The target was a RelE/StbE family addiction module toxin from the Parcubacteria group: MYRIVYTRKFLKDFKKCSKSGISFREKLNEVIELLGSGSTLPEKYKDHKLNGEWEGYRECHILFDLLLVYKYCDKNVELVTLDTHDALF

The starting design was a 91-residue minibinder: NKKEEKKEFKDEIISEVFNILRKIGYDDEFVDELVEIEDGDDEDDFEKLLKLVKRLLKKLRKRKDNSKEIKELIKEAKEIIKEIKKIIKEQ

Folding the sequences together gives this model.
């Protein structure tokens, strides 16, 4: 079990994305519950490691073009940002 | 030091509160207020958090469903209130 840490950047990004509708919220909640439990994410979320300046972080797809960047650290899972692939990379 | 320690307490409480908001379907007014407190560096941030969580607790108690999940969220909100009061008292 991991404690969810909602970073300042994540909270601001969430506020921007929260108007995207019910599907976004439901998928984000499922991912957060699975990450908190330490469970493997279903294949549909395309969870994988990041490289380069994001070395040590992971990403998954909440929506088609909306990515969650996160990192496990000790007993925490830190939710870092929500954004499009083009804005992040 | 005291400033860094208070920031850690604030960030922890904000995460706990956001987790409650997530489980009840997010309330934009509460989310906006919580984000504003996260951005702030005011001495009264914990007083603002206390008021926010008291309002959240009132909203949880008004929900028509009395599910086990809602009862647990009420318990969590009460514990957060106790934690904030301890921090305020120790200032």
């Amino acid at each position: 079990m991991y404690r969810i840490v909602y970073t300042r950047k994540f909270l601001k990004d969430f506020k921007k994305c929260s108007k995207s509708g019910i599907s976004f919220r439901e998928k984000l909640n499922e991912v957060i519950e699975l990450l908190g439990s330490g469970s493997t994410l279903p294949e549909k979320y395309k969870d994988h490691k990041l490289n380069g300046e994001w070395e040590g972080y992971r990403e998954c797809h909440i929506l088609f073009d909306l990515l969650l960047v996160y990192k496990y650290c000790d007993k925490n899972v830190e939710l870092v940002t929500l954004d499009t692939h083009d804005a992040l990379f | 030091n005291k400033k860094e320690e208070k920031k850690e307490f604030k960030d922890e409480i904000i995460s706990e509160v956001f987790n409650i908001l997530r489980k009840i379907g997010y309330d934009d007014e509460f989310v906006d207020e919580l984000v504003e407190i996260e951005d702030g560096d005011d001495e009264d941030d914990f007083e603002k958090l206390l008021k926010l969580v008291k309002r959240l607790l009132k909203k949880l108690r008004k929900r028509k469903d009395n599910s086990k999940e809602i009862k647990e969220l009420i318990k969590e909100a009460k514990e957060i209130i106790k934690e904030i009061k301890k921090i305020i008292k120790e200032q």

The site spanned a target strand bearing Arg3 and Tyr6 and a helical surface, where Phe10, Leu11, Phe14 and Ile32 lay among charged residues such as Arg8, Lys12, Lys15, Arg25 and Glu33. The binder met it with its first two helices and their connecting loop. All structures and binding effects here were computed, not measured, and may be mistaken.

## Y26R

The binder's loop residue Tyr26 rested against target Phe14, Arg25 and Asn29, hydrogen-bonding to the last. Swapping it for arginine left computed binding about level, and the starting design remained the running best. Arg26 found no lasting partner, but new bonds from binder Arg22 to target Asn29 and binder Asp27 to target Arg25 may have compensated.

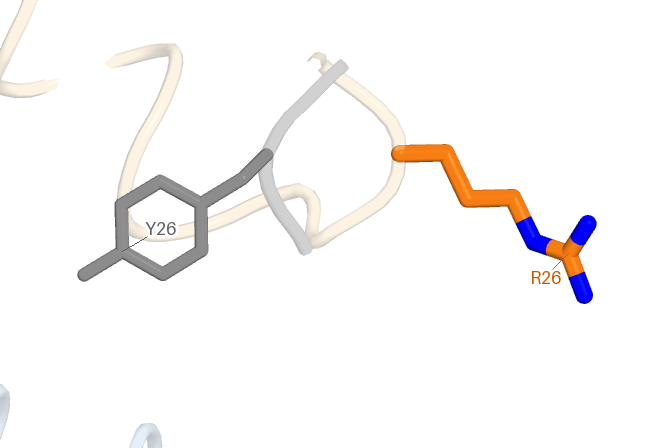
Y26R, with the old binder overlaid on the new pose and no target residue near enough to draw; close-ups show old side chains in gray, new ones in orange and target residues in blue. Throughout, dashed lines are the polar contacts of just the one model drawn; only those that persist from model to model count as bonds in the text.

## V31N

Val31, in the binder's second helix, touched target Phe14. The asparagine variant underperformed in silico. Asn31 only grazed the ring, and a polar amide was probably a poor neighbor for this nonpolar surface.

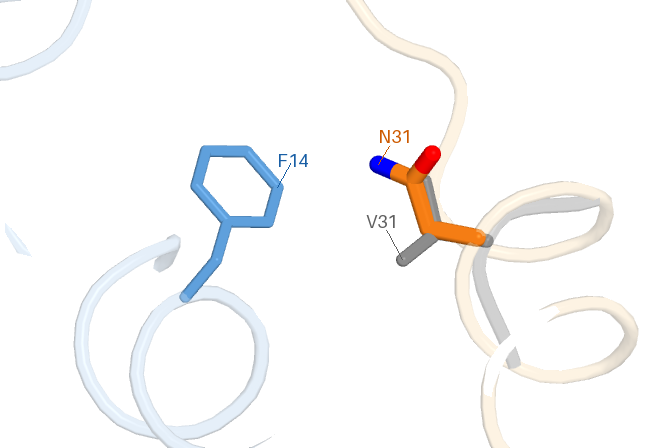
V31N beside target Phe14.

## Y26M and D39N

This variant replaced the loop tyrosine together with second-helix Asp39, which formed salt bridges to target Arg8 and Lys12. Predicted affinity decreased. Met26 merely brushed target Arg25, while Asn39 hydrogen-bonded to Arg8 but could form neither salt bridge. Either the lost ring or the lost charge could have contributed.

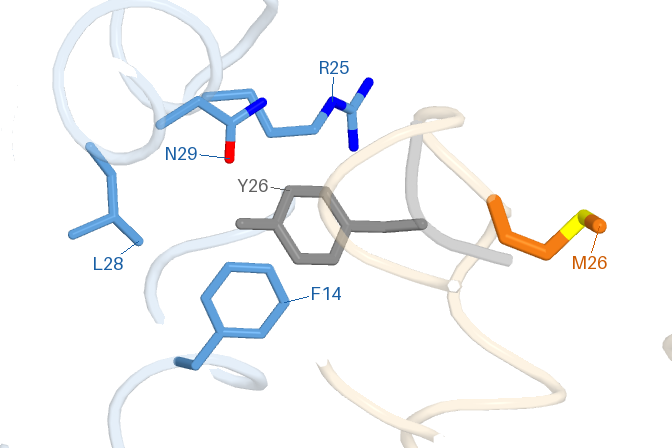
Y26M with target Phe14, Arg25, Leu28 and Asn29.

## S15W and R22I

In the binder's first helix, Ser15 hydrogen-bonded to the backbone of target Tyr6. Binder Arg22 bonded to that tyrosine too, lay against target Asn29 and Ile32, and paired with Glu33. Replacing both ranked far lower. No reliable pose emerged, so new contacts could not be read, though tryptophan's bulk and isoleucine's lack of polar groups were plausible causes.

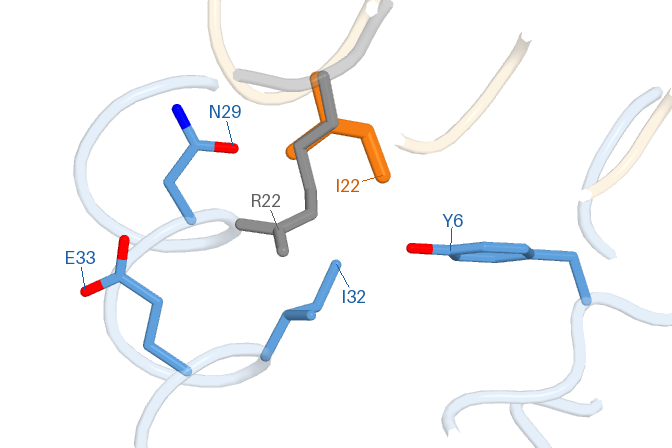
R22I with target Tyr6, Asn29, Ile32 and Glu33.

## N19H and V35L

Asn19, in the binder's first helix, touched and hydrogen-bonded to target Tyr6, while Val35 in the second met target Leu11. Computed binding went up sharply with these swaps, and the variant became the running best.

His19 preserved both interactions with Tyr6, and the longer Leu35 reached target Lys15 as well as Leu11. Salt bridges appeared from binder Asp11 to target Arg8 and binder Lys23 to target Glu33, although binder Val31 left Phe14. A better seating of both helices may explain the gain, which could not be assigned to either swap alone.

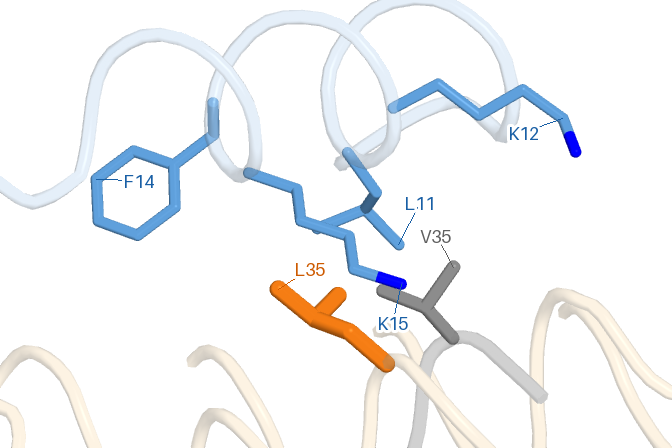
V35L amid target Leu11, Lys12, Phe14 and Lys15.

## K7Y and L35R

The binder's first-helix Lys7 lay against the like-charged target Arg8, and Leu35 covered target Leu11 and Lys15. This pair of swaps underperformed badly in silico. Tyr7 made no persistent contact, Arg35 lay along target Leu11 and Lys12, and binder Glu38 and Asp39 lost their salt bridges to Lys12. Adding positive charge among the target's lysines was a likely cost.

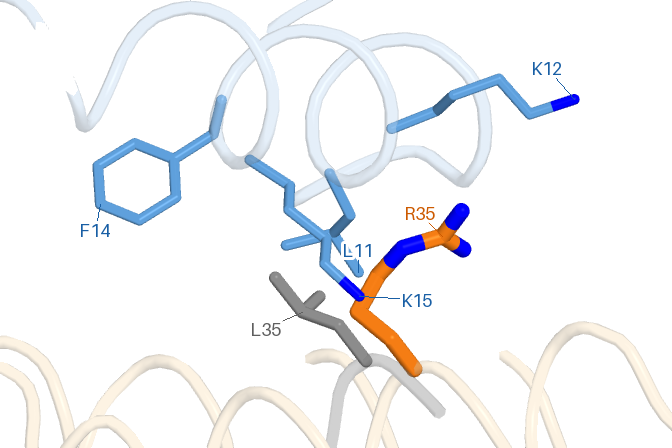
L35R amid target Leu11, Lys12, Phe14 and Lys15.

## L35N and D39M

Binder Leu35 was changed again, now with Asp39, which in the running best paired with target Lys12 and Lys15. Predicted affinity fell steeply. Asn35 touched Lys15 but no longer Leu11, Met39 held nothing, and binder Glu38 parted from Lys12. The variant seemed to have surrendered both nonpolar packing and charge pairing.

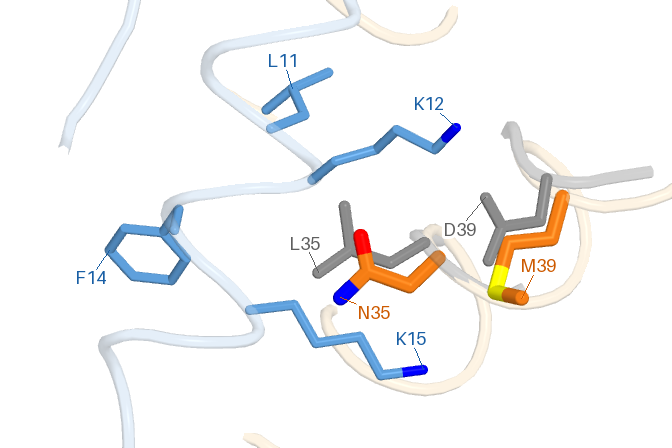
L35N and D39M with target Leu11, Lys12, Phe14 and Lys15.

## Y26K and D32L

Binder Tyr26 still touched target Phe14, Arg25 and Asn29, whereas second-helix Asp32 only skimmed target Lys19. Together, the swaps were predicted to diminish binding greatly. Neither new side chain engaged the target steadily, and binder His19 lost its hydrogen bond to target Tyr6. Since arginine had been tolerated at position 26 in the starting design, the missing ring alone was an uncertain explanation.

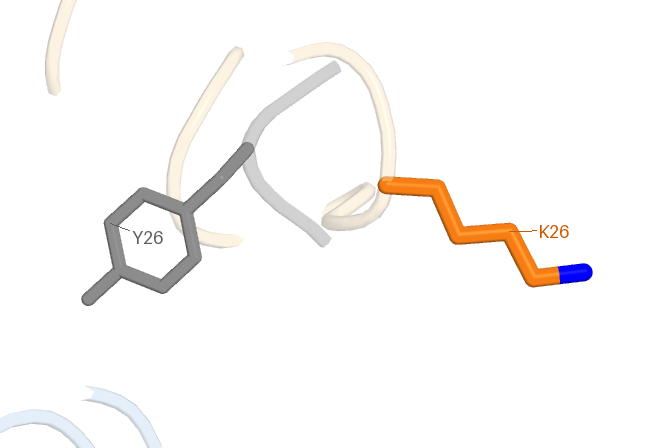
Y26K, with the old binder overlaid on the new pose and no target residue within drawing range.

## E12Q

The binder's first-helix Glu12 had originally paired with target Arg3 but had no stable partner in the running best. With glutamine there, the ranking was essentially unchanged. Gln12 was equally unengaged, suggesting that this charge was dispensable.

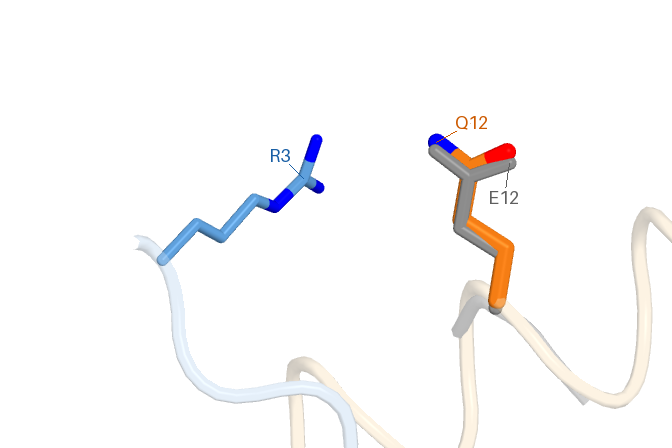
E12Q near target Arg3.

## E38L

Glu38, in the binder's second helix, lay against target Arg8 and formed salt bridges with it and Lys12. The leucine variant outperformed the running best in silico and replaced it, carrying N19H and V35L along.

Leu38 nestled against target Arg8 and Leu11, with a backbone hydrogen bond to Arg8. Covering Leu11 and the hydrocarbon portion of the arginine was apparently worth more than the salt bridges, which often contribute little when exposed to water.

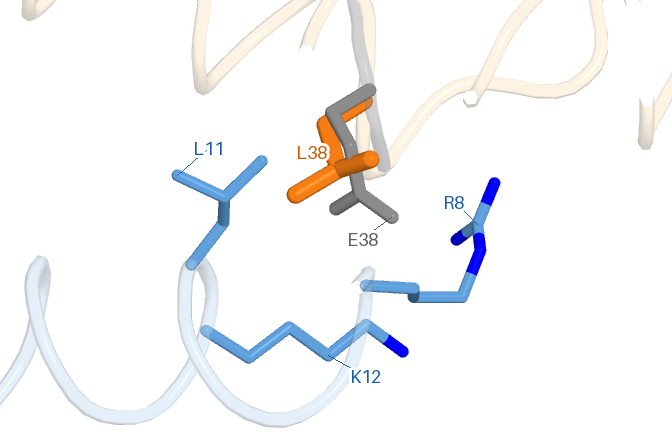
E38L with target Arg8, Leu11 and Lys12.

## F18W and R22Q

The binder's first-helix Phe18 sat against target Tyr6, Leu11 and Phe14, while Arg22 spanned target Tyr6, Asn29, Ile32 and Glu33. Computed binding went down after the two swaps. Trp18 reached no additional partners, and Gln22 kept only Ile32 and a hydrogen bond to Glu33. Binder His19 also came away from Tyr6, so a looser hold on that tyrosine may have been responsible.

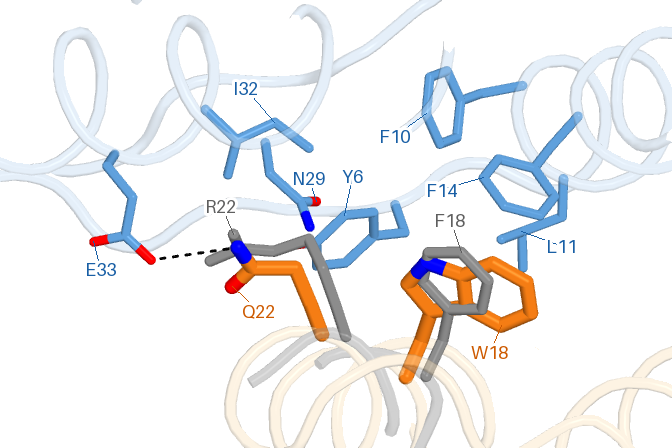
F18W and R22Q with target Tyr6, Phe10, Leu11, Phe14, Asn29, Ile32 and Glu33.

## R22Y and D28A

Here the same binder arginine was exchanged alongside second-helix Asp28, the partner of target Arg25. The variant ranked lower. Tyr22 retained target Asn29 and Ile32 and hydrogen-bonded to Glu33 but missed Tyr6, while Ala28 had no regular contact. Each swap removed a salt bridge, and either might have mattered.

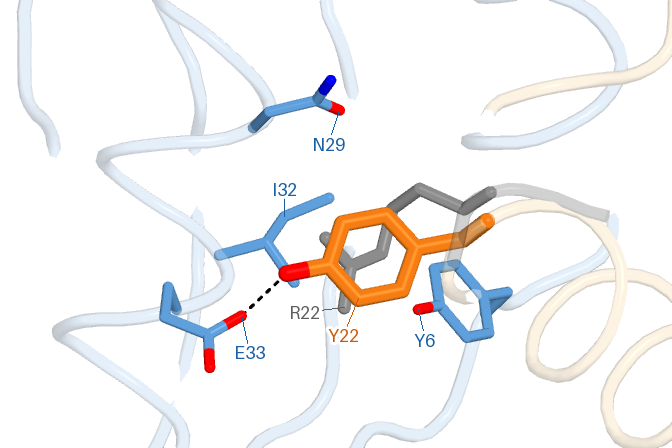
R22Y with target Tyr6, Asn29, Ile32 and Glu33.

## E72Q

Glu72 lay in the binder's fourth helix, with no sustained target contact. Predicted affinity held roughly steady when it became glutamine. Gln72 also stayed clear of the target, which probably explained the indifference.

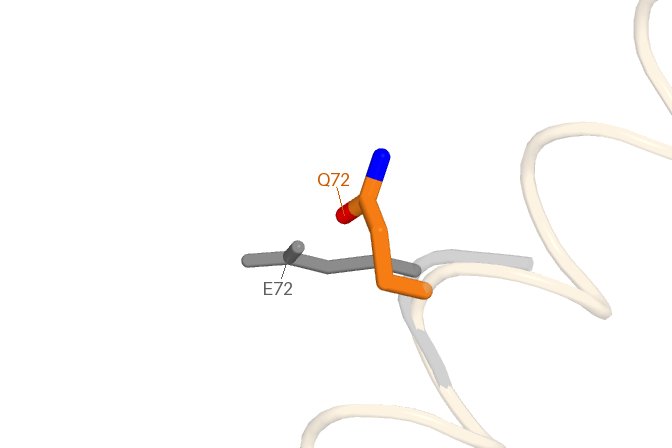
E72Q, with no target residue close enough to show.

## K7R

Binder Lys7 remained near the positive charge of target Arg8. The arginine variant performed comparably in silico and was not retained. Arg7 scarcely touched Arg8, and binder Glu16 lost a salt bridge to target Arg3, suggesting that neither contact was decisive.

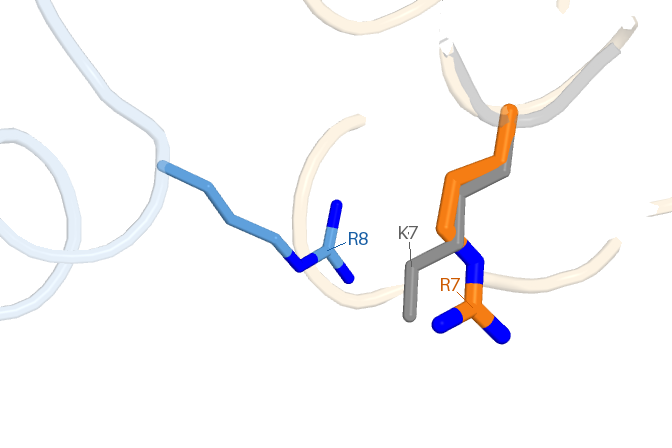
K7R near target Arg8.

## D11K and L35F

The binder's first-helix Asp11 lay against target Arg8 in a salt bridge, and Leu35 touched target Leu11 and Lys15. Changing both lowered computed binding drastically. Lys11 found no partner, although Phe35 added target Phe14 to its contacts and binder Phe18 gained target Phe10. Charge reversal beside Arg8 was a plausible cause, but crowding by the new ring could not be excluded.

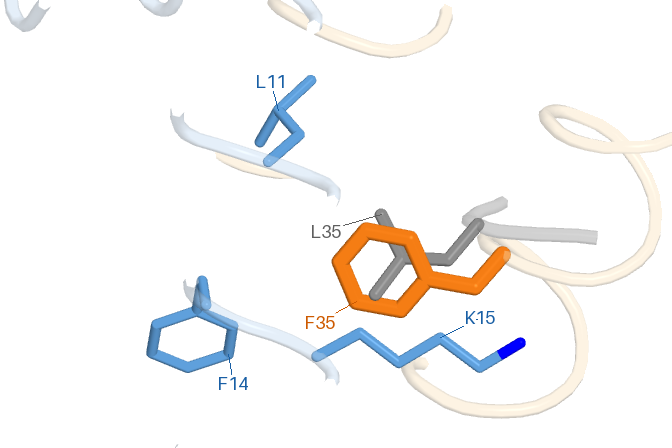
L35F with target Leu11, Phe14 and Lys15.

## D39E

Binder Asp39 now paired only with target Lys15. Lengthening it to glutamate made little difference to predicted affinity, and the running best stood. Glu39 formed the same salt bridge, so either acid seemed adequate.

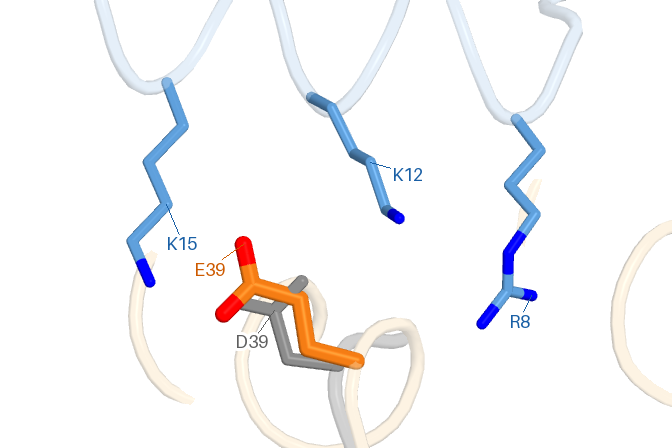
D39E with target Arg8, Lys12 and Lys15.

## The final design and the target's preferences

The best design overall carried N19H, V35L and E38L, and ranked far above the start, with a confidently predicted interface: NKKEEKKEFKDEIISEVFHILRKIGYDDEFVDELLEILDGDDEDDFEKLLKLVKRLLKKLRKRKDNSKEIKELIKEAKEIIKEIKKIIKEQ

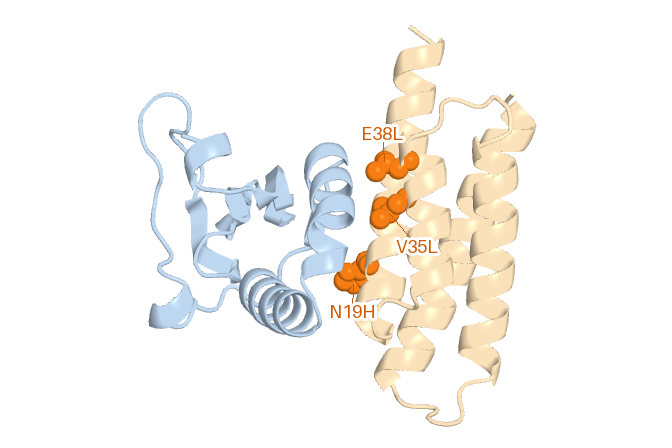
The final complex, with the target in pale blue, the binder in pale orange and side chains that differ from the start as orange spheres.

The predictions favored a nonpolar center, with binder Phe18 over target Tyr6, Leu11 and Phe14, and leucines at binder positions 35 and 38 around Leu11. Target Tyr6 was best served by hydrogen-bonding side chains, namely binder Ser15, His19 and Arg22, the last also reaching target Ile32 and Glu33. Binder Tyr26 covered target Phe14, Arg25 and Asn29, though it was not always essential.

Around this center, the favored design placed acids at binder positions 11, 28 and 39, facing target Arg8, Arg25 and Lys15, and binder Lys23 opposite target Glu33. Charge pairing was not preferred everywhere, since leucine surpassed glutamate at position 38. Conservative swaps at binder positions 7, 12, 39 and 72 mattered little.

The predictions argued against asparagine at binder position 31. More tentatively, because these swaps came in pairs, they argued against replacing Arg22, putting polar, positive or aromatic side chains at 35, making position 11 positive, or removing the acids at 28 and 39.